Researcher: The target is the UPF0235 protein HS1_000562 from Thermodesulfobacteriota, or possibly one domain of it. Where does our 64-residue minibinder sit?

Target sequence: MPLQEAKKGVVIKVKVQPKAQQDEILGIKGGRLRLRVKAPPQNGKANQACISLLAKIMGITKKEIKLISGAKAREKMFFIQNMKLDDLKEKLGIP

Starting binder: LEELFEEFLMSEENDSEMLERILRYYREYGDEEELSGVIEVFEYIYEEDGDDVEELERVIEEAQ

The two are predicted to dock like this:
Amino acid sequence: MPLQEAKKGVVIKVKVQPKAQQDEILGIKGGRLRLRVKAPPQNGKANQACISLLAKIMGITKKEIKLISGAKAREKMFFIQNMKLDDLKEKLGIP
Amino acid sequence: LEELFEEFLMSEENDSEMLERILRYYREYGDEEELSGVIEVFEYIYEEDGDDVEELERVIEEAQ
Repeated sequence: MPLQEAKKGVVIKVKVQPKAQQDEILGIKGGRLRLRVKAPPQNGKANQACISLLAKIMGITKKEIKLISGAKAREKMFFIQNMKLDDLKEKLGIP
Repeated sequence: LEELFEEFLMSEENDSEMLERILRYYREYGDEEELSGVIEVFEYIYEEDGDDVEELERVIEEAQ
């Protein structure tokens, strides 16, 4: 399960494929939400692309999403401010 | 790194000792982007709970 309810928000665990053809959310594998982003992995570009993609899908602003782990890794963890677990499950199509 | 932050988020209280340990860990082993993100999350949580933001700022300064 890639989502975890926390104080005042939700933690989401992802695995990112950089330098992809499209920004897209794939599905859940190995307890992580799989993401593809066009951006290269260097200089925080993939991190920003992940934040932008997640914000778009969730219908929230980028400032409500903070990277808390995995800045230089494909496996990343983000904190989503002011989000309820059930609402995020619904937005991502997770039962 | 992730385990320590998750422990704080699962706690019912905003314990300044735990916060300080987390920030020191992120400063020593974390990336600057991760540290910045964690600090912003802590600031957000303290403001939403109406907790002592002054104490949070002091702990953040000491961890730098």

Modeller: Its helices lie against the target's strands and adjoining loops, reaching one target helix. All structures and binding effects here come from computation, not measurement.

Researcher: In the binder's third helix, Val41 rests against target Lys66 and Phe79. What does Val41Ile do?

Modeller: Predicted binding is about the same. Isoleucine touches the same residues, so its extra carbon seems to add little. We keep valine.

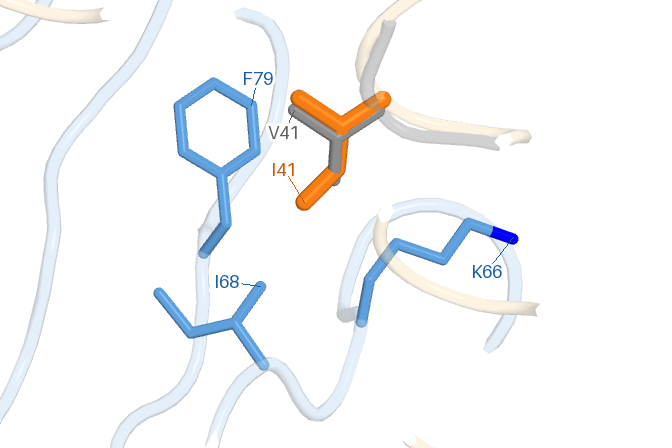
Val41Ile, with the old side chain gray, the new one orange, and target Lys66, Ile68 and Phe79 blue. The close-ups each come from a single predicted structure, whose polar contacts are dashed; a bond that most other predictions lack is treated as absent in the text.

Researcher: Its neighbour Glu40 forms a salt bridge with target Lys66. What about Glu40Arg?

Modeller: Predicted affinity hardly moves, and glutamate stays. Arginine still touches Lys66 without the bridge, suggesting that this charge pair matters little.

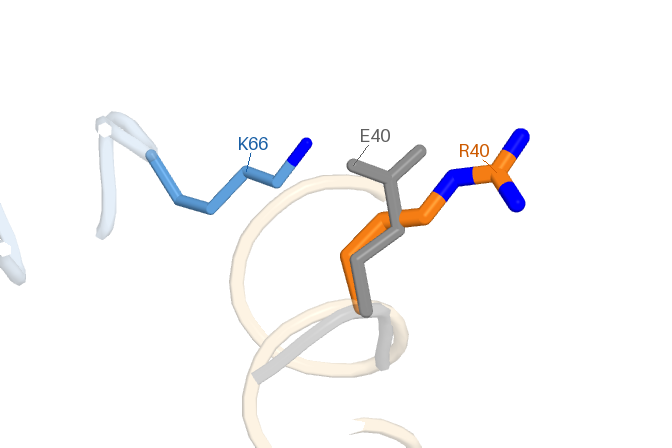
Glu40Arg beside target Lys66.

Researcher: Suppose Glu40Met comes with Ile45Val, further along that helix, where isoleucine contacts target Lys7 and Lys8?

Modeller: There is little change in predicted binding, so neither is kept. Met40 lies against Lys66 without a salt bridge, and Val45 reaches both Lys7 and Lys8. Preserving that packing may be enough.

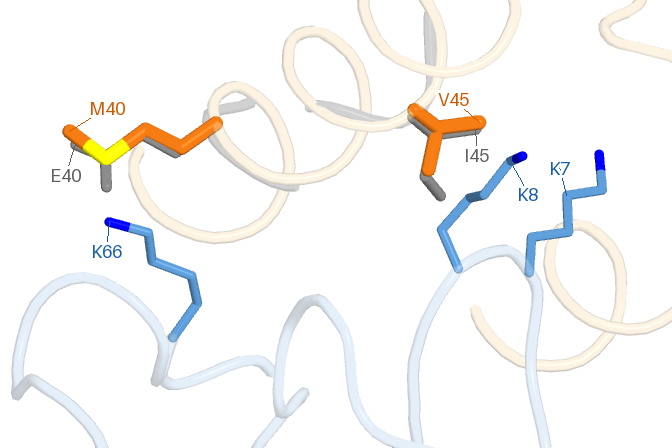
Ile45Val and Glu40Met with target Lys7, Lys8 and Lys66.

Researcher: What about Glu6Met with Asp31Ser? Glu6, in the first helix, pairs with target Lys13 and touches Met77. Asp31, in a loop, pairs with target Lys72 and touches Ala71.

Modeller: Predicted binding is much stronger, and this design becomes the parent sequence. Both salt bridges go. Met6 settles against target Val11 and Met77, while Ser31 only grazes Ala71. Methionine plausibly suits that nonpolar patch better than a charged group does, but the two substitutions' contributions cannot be separated.

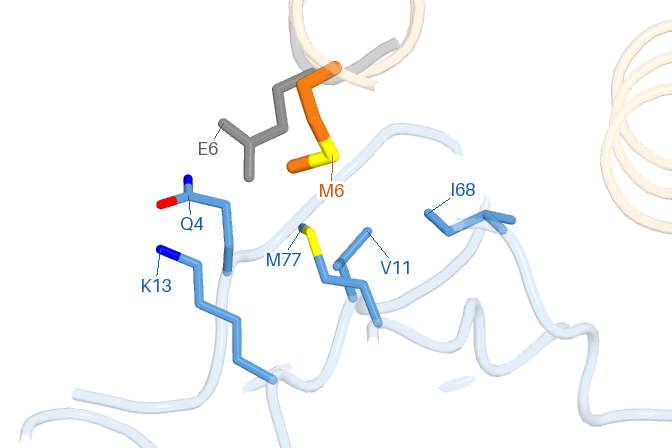
Glu6Met among target Gln4, Val11, Lys13, Ile68 and Met77.

Researcher: In the first helix, Glu2 hydrogen-bonds to target Ser69 and touches Met77. In the third, Glu48 leans on target Lys8. How does Glu2Pro with Glu48Ser fare?

Modeller: Predicted affinity decreases, so the parent sequence stands. Ser48 still meets Lys8, but Pro2 has no lasting target contact, which may explain the decline.

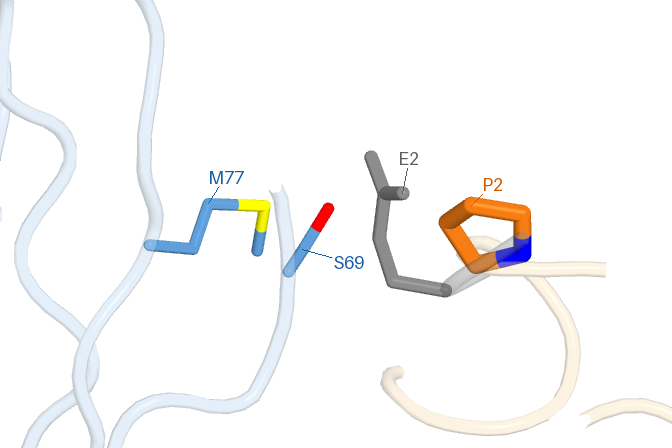
Glu2Pro near target Ser69 and Met77.

Researcher: And Val41Ile on this parent sequence, where valine still meets target Lys66 and Phe79?

Modeller: It leaves predicted binding essentially unchanged and is not kept. Isoleucine has the same partners. Binder Glu2 loses its bond to target Ser69, and binder Val38 its packing against target Ile68, while binder Glu33 gains a bond to target Gln48.

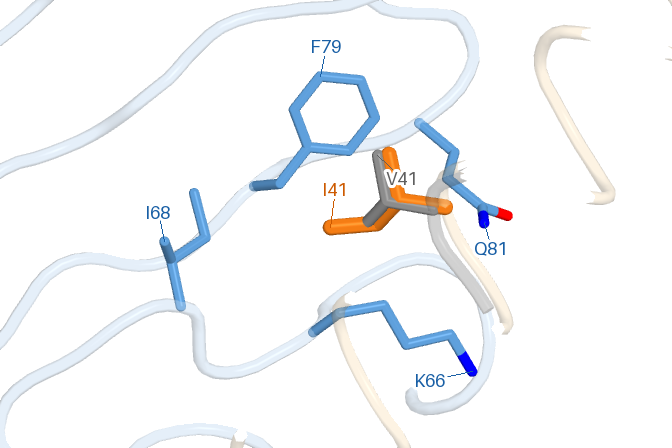
Val41Ile with target Lys66, Ile68, Phe79 and Gln81.

Researcher: Phe5, in the first helix, lies against target Ile68. Glu33, in the third, hydrogen-bonds to target Asn47 and touches Leu67. What follows from Phe5Ala and Glu33Trp?

Modeller: Weaker predicted binding, so both are dropped. Ala5 scarcely reaches Ile68. Trp33 spreads over target Gly44, Asn47, Gln48 and Leu67 but lacks the hydrogen bond. Either loss could outweigh the added packing.

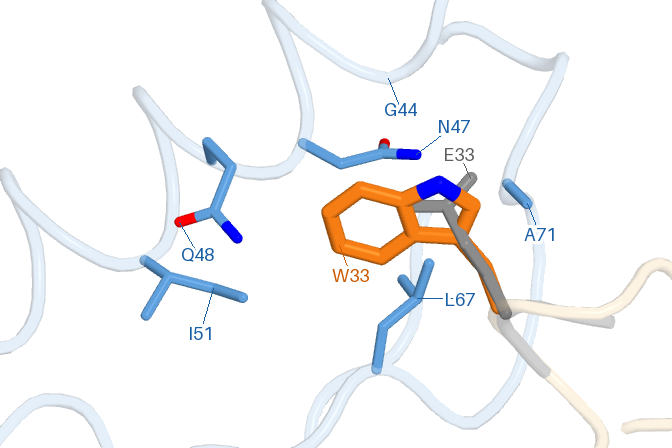
Glu33Trp near target Gly44, Asn47, Gln48 and Leu67.

Researcher: Take Tyr44Leu with Asp49Glu, both in the third helix. Tyr44 contacts target Lys8, Phe79, Gln81 and Asn82, hydrogen-bonding to the backbones of Lys8 and Asn82. Asp49 forms a salt bridge with Lys8.

Modeller: Predicted affinity decreases sharply, and neither is adopted. Leu44 retains only packing against Lys8 and Gln81, and Glu49 merely brushes target Lys7 and Lys8. Losing the broad ring, the salt bridge or both is the likely cause.

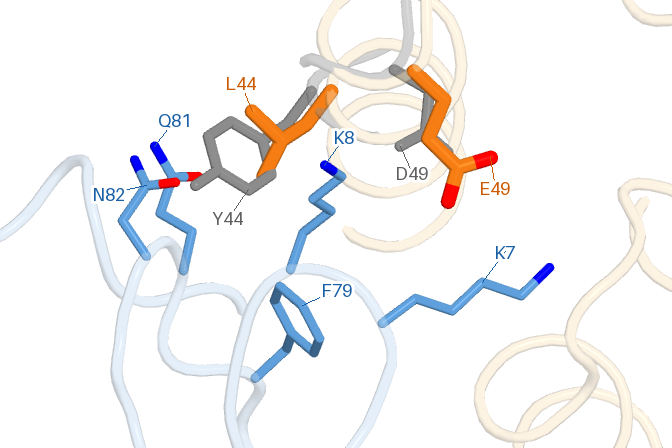
Tyr44Leu and Asp49Glu with target Lys7, Lys8, Phe79, Gln81 and Asn82.

Researcher: In the same helix, Val38 touches target Ile68, and Glu33 meets target Asn47 and Leu67. What about Glu33Ile with Val38Thr?

Modeller: This design's predicted binding is far weaker, so it is set aside. Ile33 keeps Leu67 but loses the bond to Asn47, and the more polar Thr38 hardly meets Ile68. Either may contribute, although Val38 lost that contact alongside Val41Ile without evident cost.

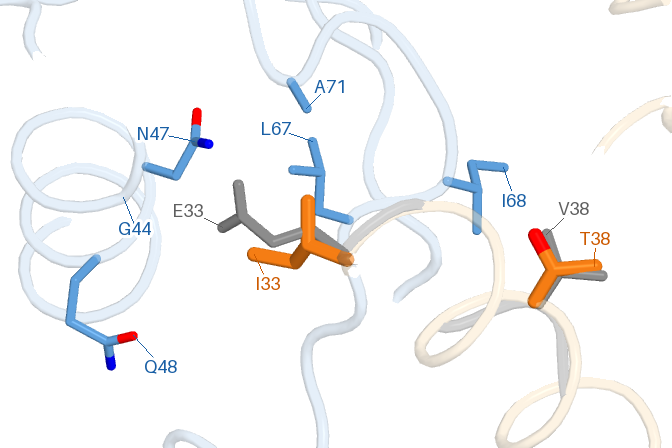
Glu33Ile and Val38Thr near target Asn47, Gln48, Leu67 and Ile68.

Researcher: Ser11, in the loop after the first helix, hydrogen-bonds to target Lys7 through both backbone and side chain. What does Ser11Gly do?

Modeller: It brings a large decrease in predicted affinity, so serine stays. Only the backbone bond survives. The missing hydroxyl probably matters, and glycine may also loosen the loop.

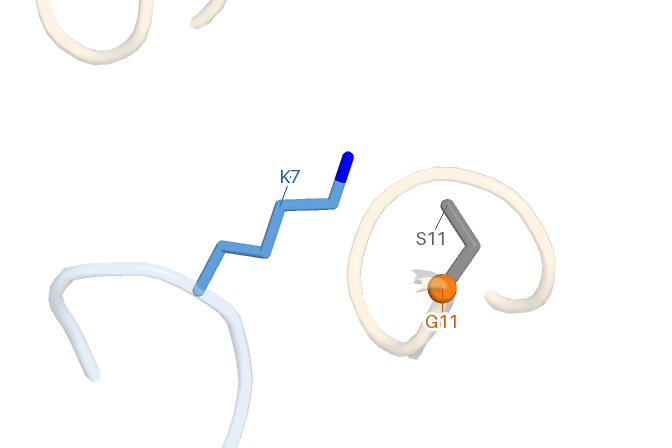
Ser11Gly beside target Lys7.

Researcher: How about Glu33Tyr with Glu34Leu? Glu33 bonds to target Asn47. Glu34 touches target Leu67, Ser69 and Ala71, and hydrogen-bonds to the backbones of Gly70 and Ala71.

Modeller: Predicted binding is much weaker, and both glutamates remain. Tyr33 bonds to target Gln48 instead and still touches Leu67. Leu34 adds contact with target Ile68 but cannot make the backbone bonds. That target loop may need a polar partner, though the change at 33 could share the blame.

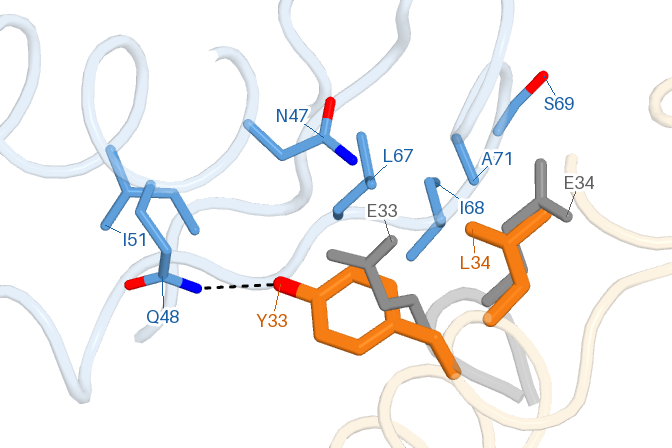
Glu34Leu and Glu33Tyr near target Asn47, Gln48, Leu67, Ile68, Ser69 and Ala71.

Researcher: Ala63, in the fourth helix, makes no stable contact with the target. What happens with Ala63Val?

Modeller: Predicted affinity increases, making this the new parent sequence. Valine has no stable target contact either, so the contacts do not explain the gain.

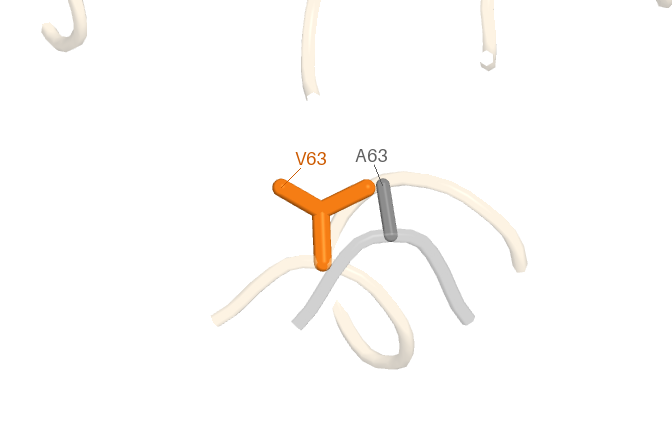
Ala63Val, with no target residue close enough to be drawn.

Researcher: Glu40 still pairs with target Lys66. What if Glu40Asp shortens it?

Modeller: Predicted binding holds about level, and the substitution is not kept. Aspartate preserves both packing and salt bridge, so either length seems to fit.

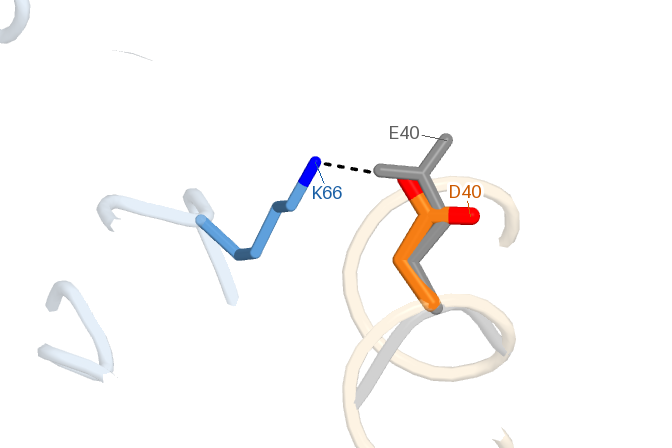
Glu40Asp beside target Lys66.

Researcher: Consider Phe5Leu with Tyr44Phe. Phe5 meets target Ile68, while Tyr44 lies against target Lys8, Phe79, Gln81 and Asn82, bonding to Asn82's backbone.

Modeller: Together they make predicted binding weaker, so the parent sequence stands. Both keep their packing partners, but Phe44 lacks the hydrogen bond. From this pair alone, the cause could be that bond or the lost ring at 5.

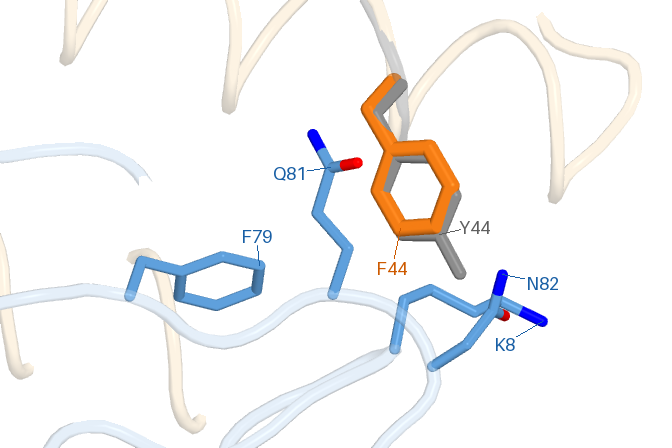
Tyr44Phe with target Lys8, Phe79, Gln81 and Asn82.

Researcher: And Ser11Gly with Val41Ile? Here serine hydrogen-bonds to target Lys7, and valine contacts target Lys66 and Phe79.

Modeller: Predicted affinity decreases, and neither carries forward. Gly11 only skims Lys7, while Ile41 keeps valine's partners. Binder Phe8 and Ile45 also lose packing against target Lys7 and Lys8, respectively. Given the earlier single substitutions, glycine is the likelier cause.

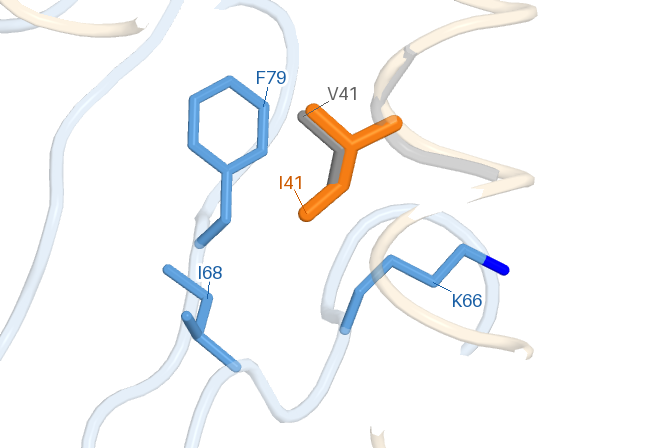
Val41Ile near target Lys66, Ile68 and Phe79.

Researcher: What about Tyr44Phe alone, removing the hydroxyl that bonds to target Asn82?

Modeller: Predicted binding is much the same, and tyrosine stays. Phenylalanine retains all the packing partners, so the hydroxyl appears dispensable. That points to Phe5Leu, alone or in combination, as the cost in the earlier pair.

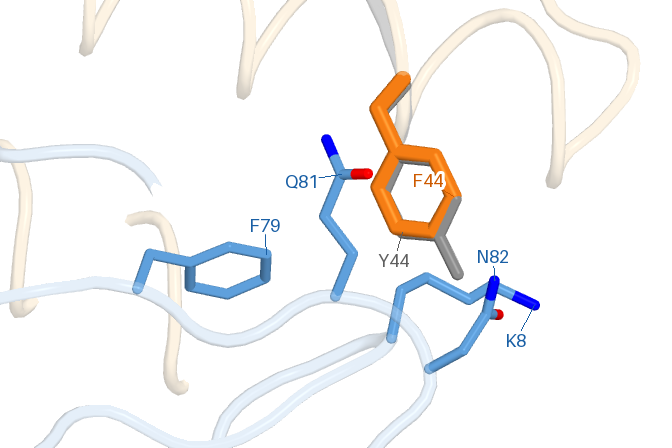
Tyr44Phe against target Lys8, Phe79, Gln81 and Asn82.

Researcher: Which design comes out best?

Modeller: The one carrying Glu6Met, Asp31Ser and Ala63Val. Its predicted binding is far stronger than the starting binder's, and its interface is modelled with confidence.

Final binder: LEELFMEFLMSEENDSEMLERILRYYREYGSEEELSGVIEVFEYIYEEDGDDVEELERVIEEVQ

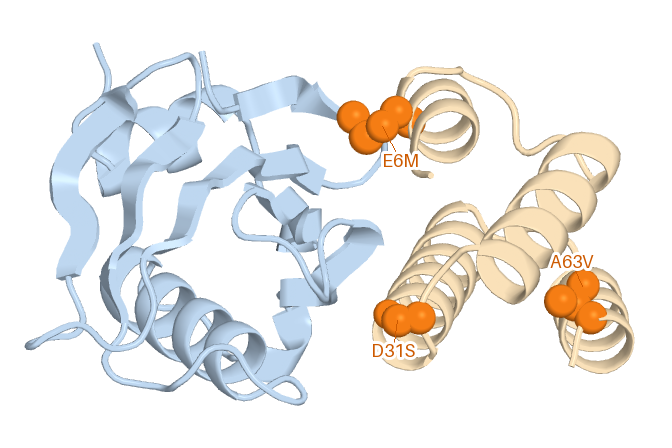
The whole final complex, with the target pale blue, the binder pale orange, and the Glu6Met, Asp31Ser and Ala63Val side chains as orange spheres.

Researcher: So what does this target want from a binder?

Modeller: The predictions favor nonpolar packing on its strands: methionine at binder position 6 against target Val11 and Met77, phenylalanine at 5 against Ile68, and an aromatic ring at 44 against Phe79 and Gln81. Methionine's benefit appears only alongside serine at 31, and valine at 63 helps for unexplained reasons.

Around that packing, they favor polar partners, most clearly serine at 11 for target Lys7. Paired substitutions also support, less certainly, keeping glutamate at 2 near target Ser69, at 33 for Asn47 and at 34 for the Gly70 and Ala71 backbone, with aspartate at 49 for Lys8.

Binder position 40 tolerates varied chemistry, and 41 and 45 accept valine or isoleucine. The predictions argue against glycine at 11 and, more tentatively, against proline at 2, threonine at 38, removing the rings at 5 and 44, or trading the hydrogen-bonding glutamates at 33 and 34 for hydrophobic bulk.